# Reading a binder surface, one swap at a time

The target is an I78 family peptidase inhibitor from Sphingomonas, possibly a single domain of it. The binder is an 85-residue minibinder built mostly from helices. Structures and outcomes alike are computed here, not measured, so experiments could disagree.

Target sequence: MLWLLVLAAMPQEEVGPQEDAGVCAAGQAEVLVGERYRRGVPTRAKRLSGARTVRVMWPGQMVTMDFREDRINVRVDYRRRIVAVRCG

Starting binder: EEDIYDLAEEVVDEYDDEEFMKEVFNVAQDIQDFAEENPEEFREKLREKLGGKSVDVRLAVVVVLMSNLTEEQLEILIQVVLELQ

Predicted structure:
């Protein structure tokens, strides 16, 4: 029973791709999760998300919790793997 | 000079170990914190910060910071890394 509710929540990341130019949508950029961070990742993240800027976040980095609709955040772990991509 | 990014990426690939990357991230954070200073002070602090680090750490820092620094700041970072080699 609860499984079906989880599935319904998962598809929501695709709902509402009514993005304007420069407005970030993370859905397409999620293919980056699991890859190693490499030189071309920032460019790919911006292209896949439509974002104008990228912020790479490493473990222990102090970052503000502000929201920017035009920024894609790429979180990496200590082994340089991309663990999350999110707009904000 | 363009090949420095490829060399740096090879170094980071070989050092897939948490202790190395923790040092790299700490150095990168310090550099990010003083990158807002004028170019002369940024360059001087880069020499001080990186002068005591291994070649591998200096190269790995370039990979980490390449998207977080402005083009001007990144150019200065690369110049110092090459200077210290």
């Amino acid at each position: 029973m609860l499984w079906l509710l989880v599935l319904a929540a998962m598809p929501q990341e695709e709902v509402g791709p009514q993005e304007d130019a420069g407005v970030c949508a993370a859905g397409q950029a999620e293919v980056l999760v699991g890859e190693r961070y490499r030189r071309g990742v920032p460019t790919r993240a911006k292209r896949l998300s439509g974002a104008r800027t990228v912020r790479v976040m490493w473990p222990g980095q102090m970052v503000t919790m502000d929201f920017r609709e035009d920024r894609i955040n790429v979180r990496v772990d200590y082994r340089r793997r991309i663990v999350a991509v999110r707009c904000g | 000079e363009e090949d420095i990014y490829d060399l740096a990426e090879e170094v980071v690939d070989e050092y897939d170990d948490e202790e190395f990357m923790k040092e790299v991230f700490n150095v990168a954070q310090d550099i990010q914190d003083f990158a807002e200073e004028n170019p002369e002070e940024f360059r001087e602090k880069l020499r001080e910060k990186l002068g005591g680090k291994s070649v591998d750490v200096r190269l790995a820092v370039v990979v980490v910071l390449m998207s977080n620094l402005t083009e001007e700041q990144l150019e200065i970072l690369i110049q110092v890394v090459l200077e210290l080699q």

How does the starting design sit on the target? The model can't say with any confidence, so its contacts are unknown. Two features of the sequences are still worth holding in mind: the target is rich in arginine, and the binder is rich in aspartate and glutamate. Each variant below is compared with the baseline, the best design so far.

## 1. D17N + M21L

Q: Asp17 lies in a loop of the binder and Met21 in its helix 2. Neither has a known contact, as the baseline has no reliable pose. Does D17N + M21L confer improved recognition of the target?

A: No, predicted recognition worsens, and the baseline stays. The new pose is no clearer, so contacts explain nothing. D17N does remove a negative charge, which may be a poor trade against an arginine-rich target, but the two swaps can't be separated.

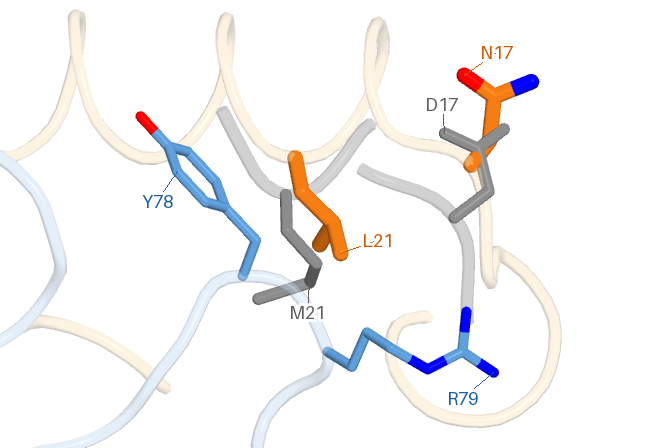
Close-up of M21L and D17N near the target's Tyr78 and Arg79, with old side chains gray, new ones orange and target residues blue. Here and below, any dashes link polar atoms that lie close in one sampled model; the text goes by what most predictions agree on, which may be fewer bonds.

## 2. F25Y + Y5L

Q: Tyr5 is in the binder's helix 1 and Phe25 in helix 2, both still without a dependable contact. One swap removes a ring and the other adds a hydroxyl to one. Does F25Y + Y5L make this binder stickier to the target?

A: No, it is predicted to be about equally sticky, and the baseline stays. The pose remains uncertain, so there is no telling whether both swaps are neutral or one offsets the other.

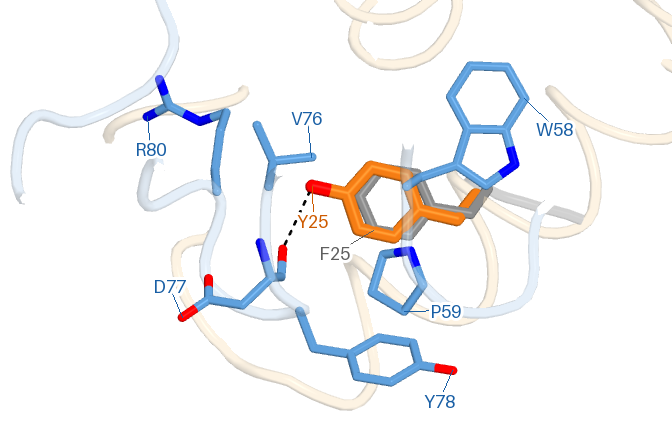
Close-up of F25Y with the target's Trp58, Pro59, Val76, Asp77, Tyr78 and Arg80.

## 3. E9S + E18N

Q: Glu9 (helix 1) and Glu18 (helix 2) are acidic binder residues with no contacts that can be trusted yet. Both become neutral and polar. Does binding survive E9S + E18N intact?

A: No, it is predicted to weaken, and the baseline stays. No clear pose emerges. Losing two negative charges plausibly hurts against so many arginines, though that rests on charge alone.

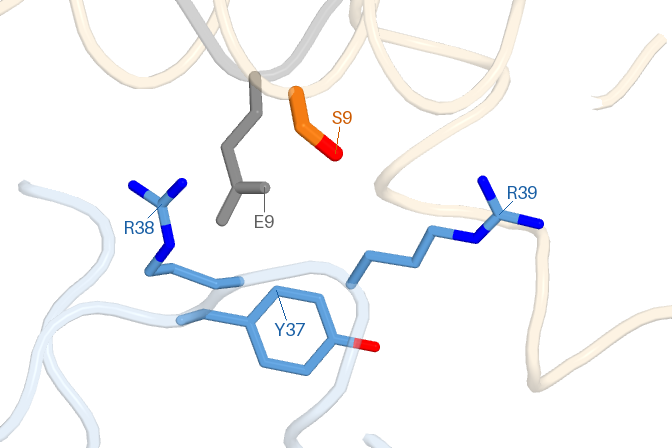
Close-up of E9S with the target's Tyr37, Arg38 and Arg39.

## 4. F25Y + V64F

Q: F25Y returns, now beside a swap in the binder's helix 4, where Val64 becomes a much larger aromatic. The old contacts are unknown. Quick q: does F25Y + V64F make the binder bind the target better?

A: Yes, predicted binding goes up by a large margin, and this variant becomes the baseline. A confident pose appears. The binder's Tyr25 packs against the target's Trp58, Pro59, Val76, Asp77 and Tyr78, and its side chain hydrogen-bonds to the backbone of Asp77. Phe64 packs against the target's Tyr37 and Arg80. The added aromatic surface at 64 probably helps, but the pair arrives together and shares the credit.

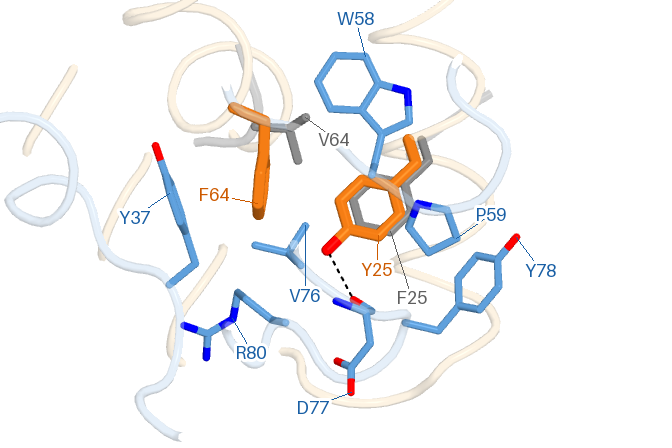
Close-up of F25Y and V64F with the target's Tyr37, Trp58, Pro59, Val76, Asp77, Tyr78 and Arg80.

## 5. A28Q + L65A

Q: The binder's Ala28, in helix 2, packs against the target's Trp58, and Leu65, in helix 4, grazes the same residue. One becomes larger and polar, the other smaller. Does A28Q + L65A confer improved recognition of the target?

A: No, predicted recognition worsens sharply, and the baseline stays. The confident pose is lost, so no new contacts can be read. Perhaps Trp58 prefers the original nonpolar pair, but which swap does the harm is open.

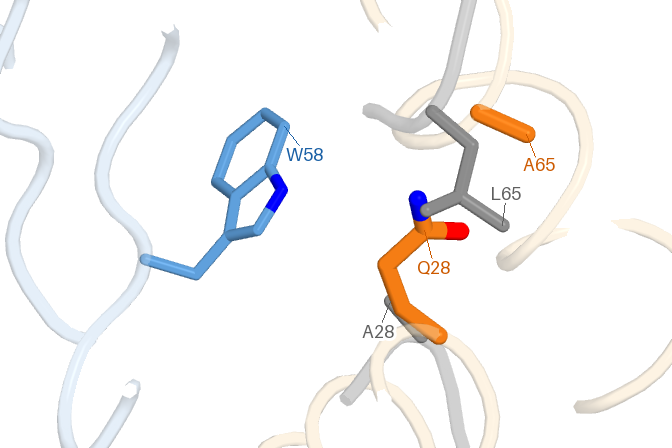
Close-up of A28Q and L65A with the target's Trp58.

## 6. Q29N + S67P

Q: The binder's Gln29, in helix 2, hydrogen-bonds to the target's Trp58 and packs on Trp58 and Gln61. Ser67, in helix 4, packs on the target's Pro42 and Val54. Does Q29N + S67P make this binder stickier to the target?

A: No, less sticky by prediction, and the baseline stays. Asn29 keeps every contact Gln29 had, while Pro67 holds Pro42 but trades Val54 for Val56. The contacts barely account for the drop. Proline fits poorly inside helices, which may be part of it.

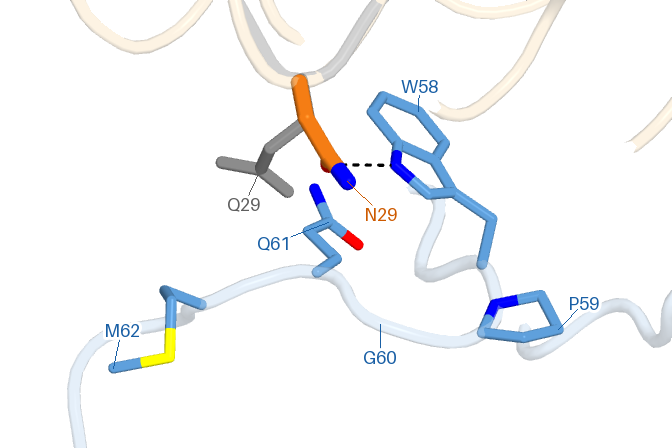
Close-up of Q29N with the target's Trp58, Pro59, Gly60, Gln61 and Met62.

## 7. Y15I + Q29L

Q: The binder's Tyr15, in helix 1, has no lasting target contact. Gln29 still bonds to the target's Trp58 and packs on Trp58 and Gln61. Does binding survive Y15I + Q29L intact?

A: No, it is predicted to weaken greatly, and the baseline stays. The pose dissolves. Leucine's side chain cannot hydrogen-bond, so the link to Trp58 is a likely casualty, though Y15I may contribute too.

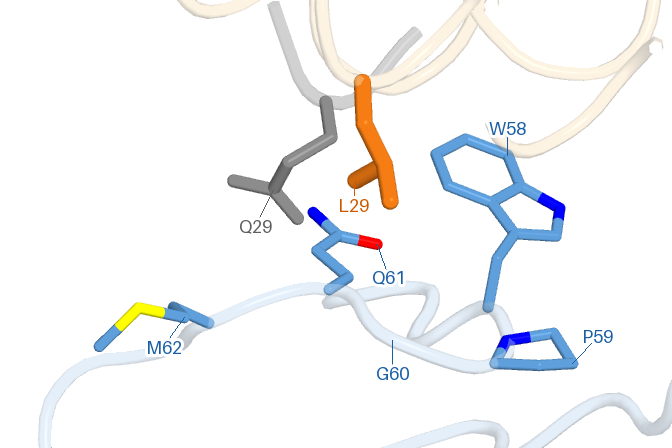
Close-up of Q29L with the target's Trp58, Pro59, Gly60, Gln61 and Met62.

## 8. E18L + F64H

Q: The binder's Glu18 packs on the target's Tyr78, and Phe64 packs on the target's Tyr37 and Arg80. Quick q: does E18L + F64H make the binder bind the target better?

A: No, it is predicted to bind far worse, and the baseline stays. No reliable pose remains. Histidine is aromatic but smaller and more polar than phenylalanine, which may suit this spot poorly. E18L also removes a negative charge, so blame stays shared.

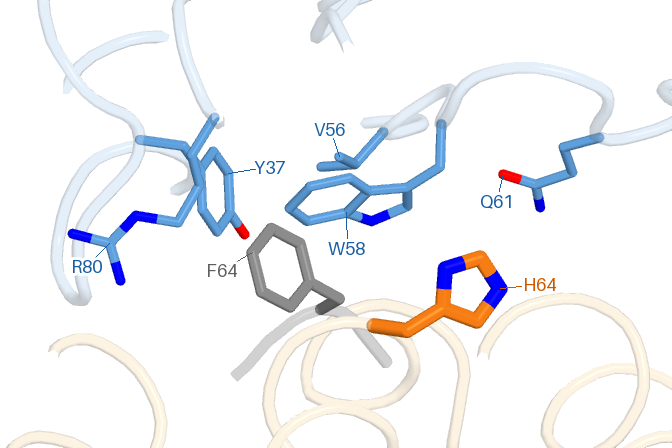
Close-up of F64H with the target's Tyr37, Val56, Trp58, Gln61 and Arg80.

## 9. E2Q + V63L

Q: The binder's Glu2, in a loop, has no steady contact with the target. Val63, in helix 4, packs on the target's Tyr37. Does E2Q + V63L confer improved recognition of the target?

A: Yes, predicted recognition improves, and this variant becomes the baseline. Gln2 still has no steady contact. Leu63 packs on the target's Tyr37 and Arg39, and its backbone hydrogen-bonds to Tyr37. Elsewhere, the binder's Asn68 gains packing on Arg55, while Glu9 and Met66 lose theirs on Arg39. Leucine's larger nonpolar side chain is the likelier source of the gain, but E2Q is not tested apart from it.

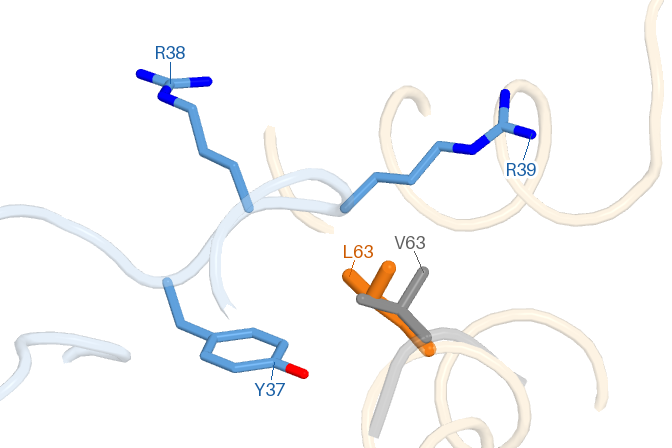
Close-up of V63L with the target's Tyr37, Arg38 and Arg39.

## 10. M21L + Q29N

Q: The binder's Met21 packs on the target's Tyr78. Gln29 has its hydrogen bond to Trp58 and packs on Trp58 and Gln61. Does M21L + Q29N make this binder stickier to the target?

A: No, less sticky by prediction, and the baseline stays. Leu21 actually touches more of the target, reaching Tyr78, Arg79 and Arg80, and Asn29 again keeps its predecessor's contacts. The binder's Ser67 and Asn68 do lose their packing on Val54 and Arg55, while Gln32 and Phe64 gain contacts with Gln61 and Trp58. That mixed ledger gives no clear reason.

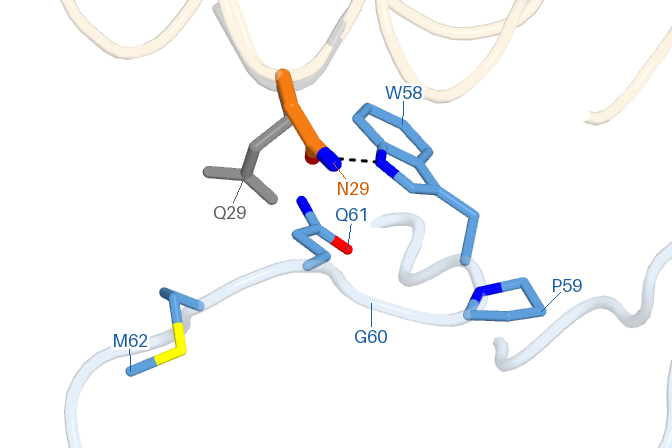
Close-up of Q29N with the target's Trp58, Pro59, Gly60, Gln61 and Met62.

## 11. D3E + N26S

Q: The binder's Asp3, in a loop, forms a salt bridge with the target's Arg39. Asn26, in helix 2, has no steady target contact. Does binding survive D3E + N26S intact?

A: No, it is predicted to weaken, and the baseline stays. Glu3 has no steady contact, and neither does Ser26. The charge at position 3 is unchanged, so the longer side chain may simply fit Arg39 less well.

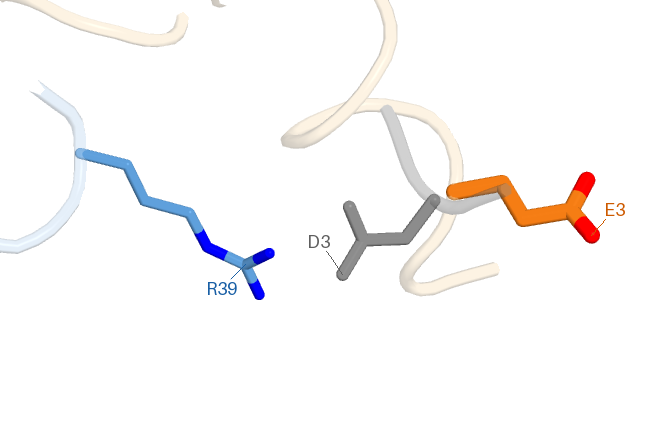
Close-up of D3E with the target's Arg39.

## 12. D13E + F64L

Q: The binder's Asp13, in helix 1, forms salt bridges with the target's Arg38 and Arg80. Phe64 packs on the target's Tyr37 and Arg80. Quick q: does D13E + F64L make the binder bind the target better?

A: No, it is predicted to bind far worse, and the baseline stays. Glu13 keeps only Arg38 and Leu64 only Tyr37, so both swapped positions let go of Arg80. Losing a charge pairing and an aromatic ring together plausibly matters, in shares that can't be divided.

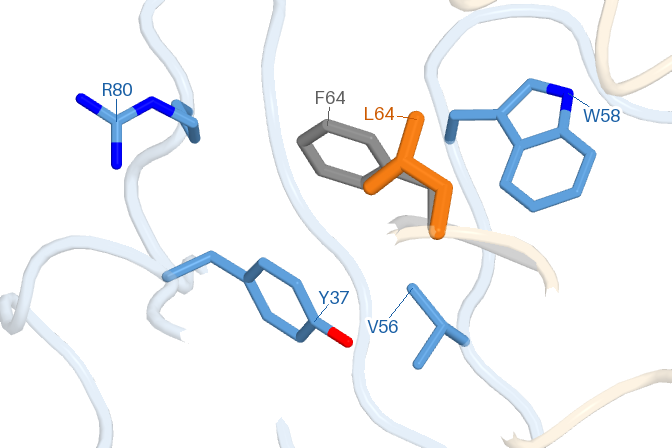
Close-up of F64L with the target's Tyr37, Val56, Trp58 and Arg80.

## 13. L65F + N68Q

Q: The binder's Leu65 packs on the target's Trp58. Asn68, also in helix 4, packs on the target's Arg55 and Val56, and its side chain hydrogen-bonds to the backbone of Val56. Does L65F + N68Q confer improved recognition of the target?

A: No, predicted recognition worsens sharply, and the baseline stays. Oddly, both new residues keep all those contacts. What goes is the binder's Ser67 packing on Pro42 and Val54. Both new side chains are larger, so crowding is possible, but the contacts don't settle it.

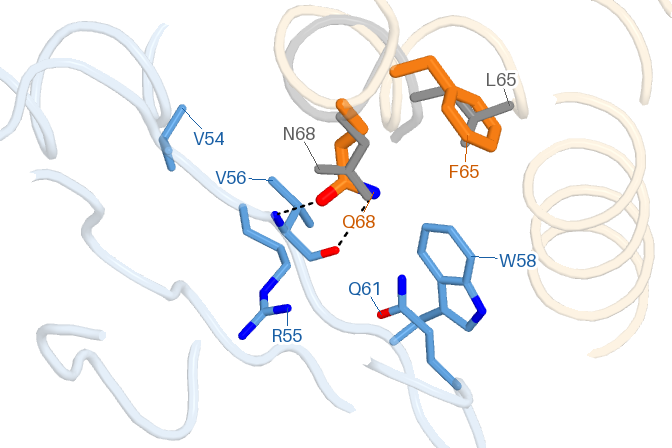
Close-up of N68Q and L65F with the target's Val54, Arg55, Val56, Trp58 and Gln61.

## 14. M21L + Q32T

Q: M21L returns with a new partner. The binder's Met21 packs on the target's Tyr78, and Gln32, also in helix 2, packs on the target's Trp58. Does M21L + Q32T make this binder stickier to the target?

A: Yes, stickier by prediction, and this variant becomes the baseline. Leu21 again extends its packing to Tyr78, Arg79 and Arg80, while Thr32 only brushes Trp58. The wider nonpolar contact at 21 may outweigh what is lost at 32, though the pair is judged as one.

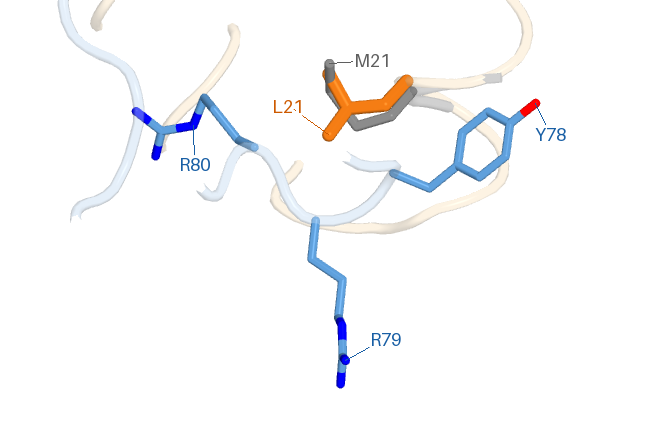
Close-up of M21L with the target's Tyr78, Arg79 and Arg80.

## 15. Q29N + F64I

Q: The binder's Gln29 hydrogen-bonds to and packs on the target's Trp58. Phe64 packs on the target's Tyr37 and Arg80. Does binding survive Q29N + F64I intact?

A: No, it is predicted to weaken greatly, and the baseline stays. Asn29 keeps its contacts, but Ile64 packs on Trp58 instead of Tyr37 and Arg80, and the hydrogen bond from Leu63's backbone to Tyr37 disappears. Isoleucine has no aromatic ring, which may be why the old contacts are not held.

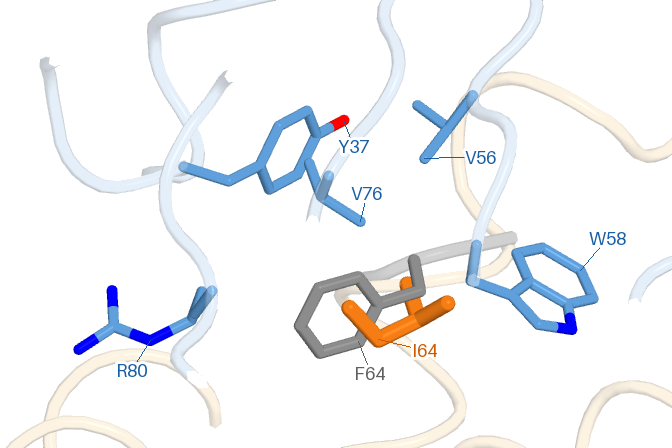
Close-up of F64I with the target's Tyr37, Val56, Trp58, Val76 and Arg80.

## 16. Y25F + F64I

Q: The binder's Tyr25 packs on the target's Trp58, Pro59, Val76, Asp77 and Tyr78, with a side-chain hydrogen bond to Asp77's backbone. Phe64 packs on Tyr37 and Arg80. Quick q: does Y25F + F64I make the binder bind the target better?

A: No, it is predicted to bind worse, and the baseline stays. Phe25 keeps its packing except on Asp77, and the hydrogen bond goes, as expected once the hydroxyl is removed. Ile64 again shifts to Trp58, and Leu63 again loses its backbone bond to Tyr37. Met66 gains packing on Arg39.

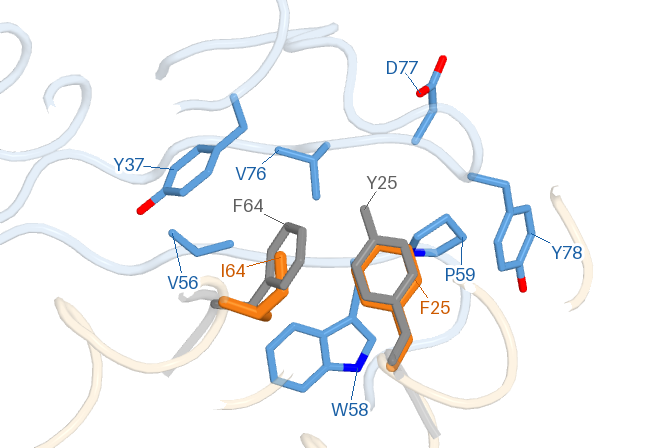
Close-up of Y25F and F64I with the target's Tyr37, Val56, Trp58, Pro59, Val76, Asp77 and Tyr78.

## 17. Y5T + F64I

Q: The binder's Tyr5 packs on the target's Arg39, and Phe64 on the target's Tyr37 and Arg80. Does Y5T + F64I confer improved recognition of the target?

A: No, predicted recognition worsens sharply, and the baseline stays. The pose is no longer dependable. Both swaps trade an aromatic ring for a smaller side chain, a plausible joint cause.

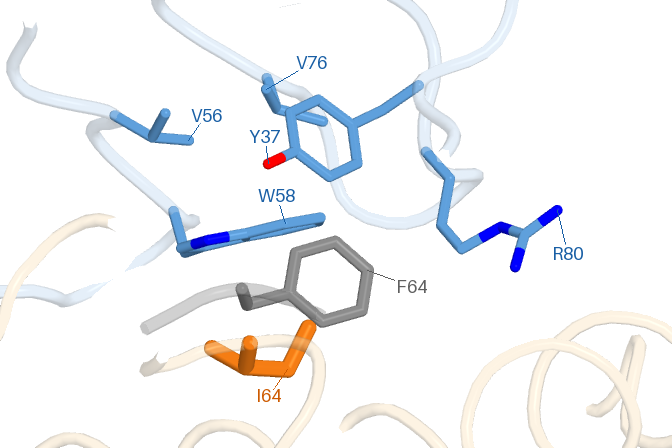
Close-up of F64I with the target's Tyr37, Val56, Trp58, Val76 and Arg80.

## 18. Y25I + L63I

Q: Tyr25 has the broad packing and the Asp77 hydrogen bond described above. The binder's Leu63 packs on the target's Tyr37 and Arg39 and bonds to Tyr37 through its backbone. Does Y25I + L63I make this binder stickier to the target?

A: No, far less sticky by prediction, and the baseline stays. The confident pose vanishes. Isoleucine at 25 offers neither ring nor hydroxyl, a likely loss, while the share due to L63I is unknown.

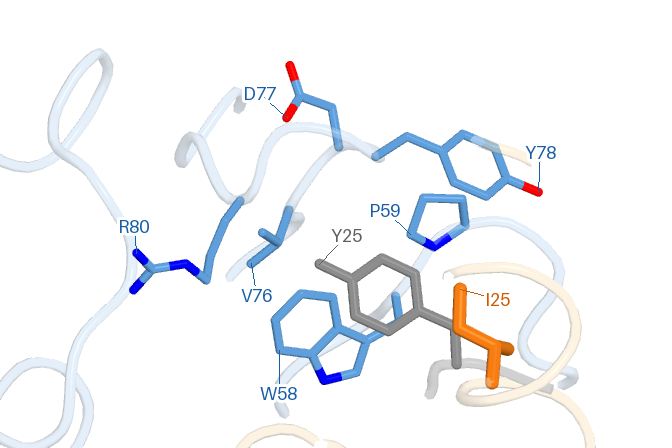
Close-up of Y25I with the target's Trp58, Pro59, Val76, Asp77, Tyr78 and Arg80.

## 19. E9I + F64V

Q: The binder's Glu9 packs on and forms a salt bridge with the target's Arg38, and its side chain hydrogen-bonds to Arg39's backbone. Phe64 packs on Tyr37 and Arg80. Does binding survive E9I + F64V intact?

A: No, it is predicted to weaken greatly, and the baseline stays. No trustworthy pose is left. E9I gives up the charge that pairs with Arg38, and F64V gives up the ring, so either could be responsible.

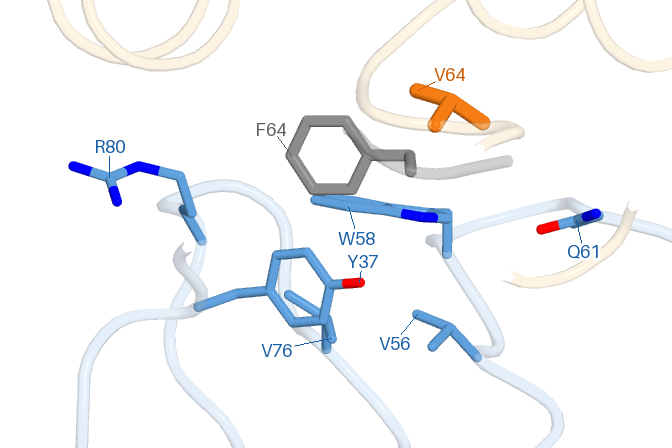
Close-up of F64V with the target's Tyr37, Val56, Trp58, Gln61, Val76 and Arg80.

## The best design

The overall best is the variant from section 14. It carries E2Q, M21L, F25Y, Q32T, V63L and V64F, and is predicted to bind far better than the starting design, in a confident pose.

Final binder: EQDIYDLAEEVVDEYDDEEFLKEVYNVAQDITDFAEENPEEFREKLREKLGGKSVDVRLAVVLFLMSNLTEEQLEILIQVVLELQ

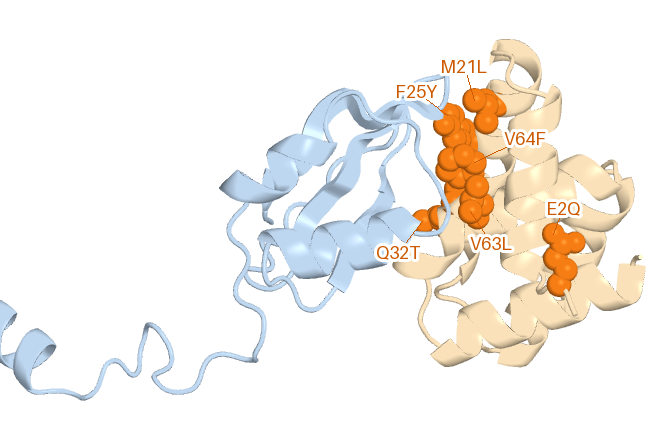
The whole final complex, with the target pale blue, the binder pale orange and the side chains that differ from the start shown as orange spheres.

## What this target wants from a binder

The predictions favor two kinds of contact. The first is aromatic and nonpolar. Position 64 favors phenylalanine, which packs on the target's Tyr37 and Arg80: histidine, leucine, isoleucine and valine all fare worse there, though always alongside another swap. Position 25 favors tyrosine, which covers the patch from Trp58 to Tyr78 and hydrogen-bonds to Asp77's backbone. Leucine looks suitable at 63 and 21, with the caution that M21L does well or badly depending on its partner. Small Ala28 and nonpolar Leu65 sit against Trp58, and the paired swaps tried there do badly.

The second is acidic. Asp3, Asp6, Glu9, Asp13 and Asp16 form salt bridges with the target's arginines at 36, 38, 39 and 80. Keeping those charges looks wise, and so does keeping their length: both aspartate-to-glutamate swaps lose a salt bridge, in variants that rank worse.

Between these, Gln29 is best left alone. Asparagine preserves its contacts with Trp58, yet every variant carrying it ranks lower, for reasons the contacts don't show. Asn68, whose side chain bonds to Val56's backbone, also seems worth keeping.

What to avoid, then, is trimming the ring at 64 or 25, neutralizing the acids that face the arginines, and putting proline into helix 4. Since every variant changes two residues at once, these remain leanings from predictions, and single swaps would test them best.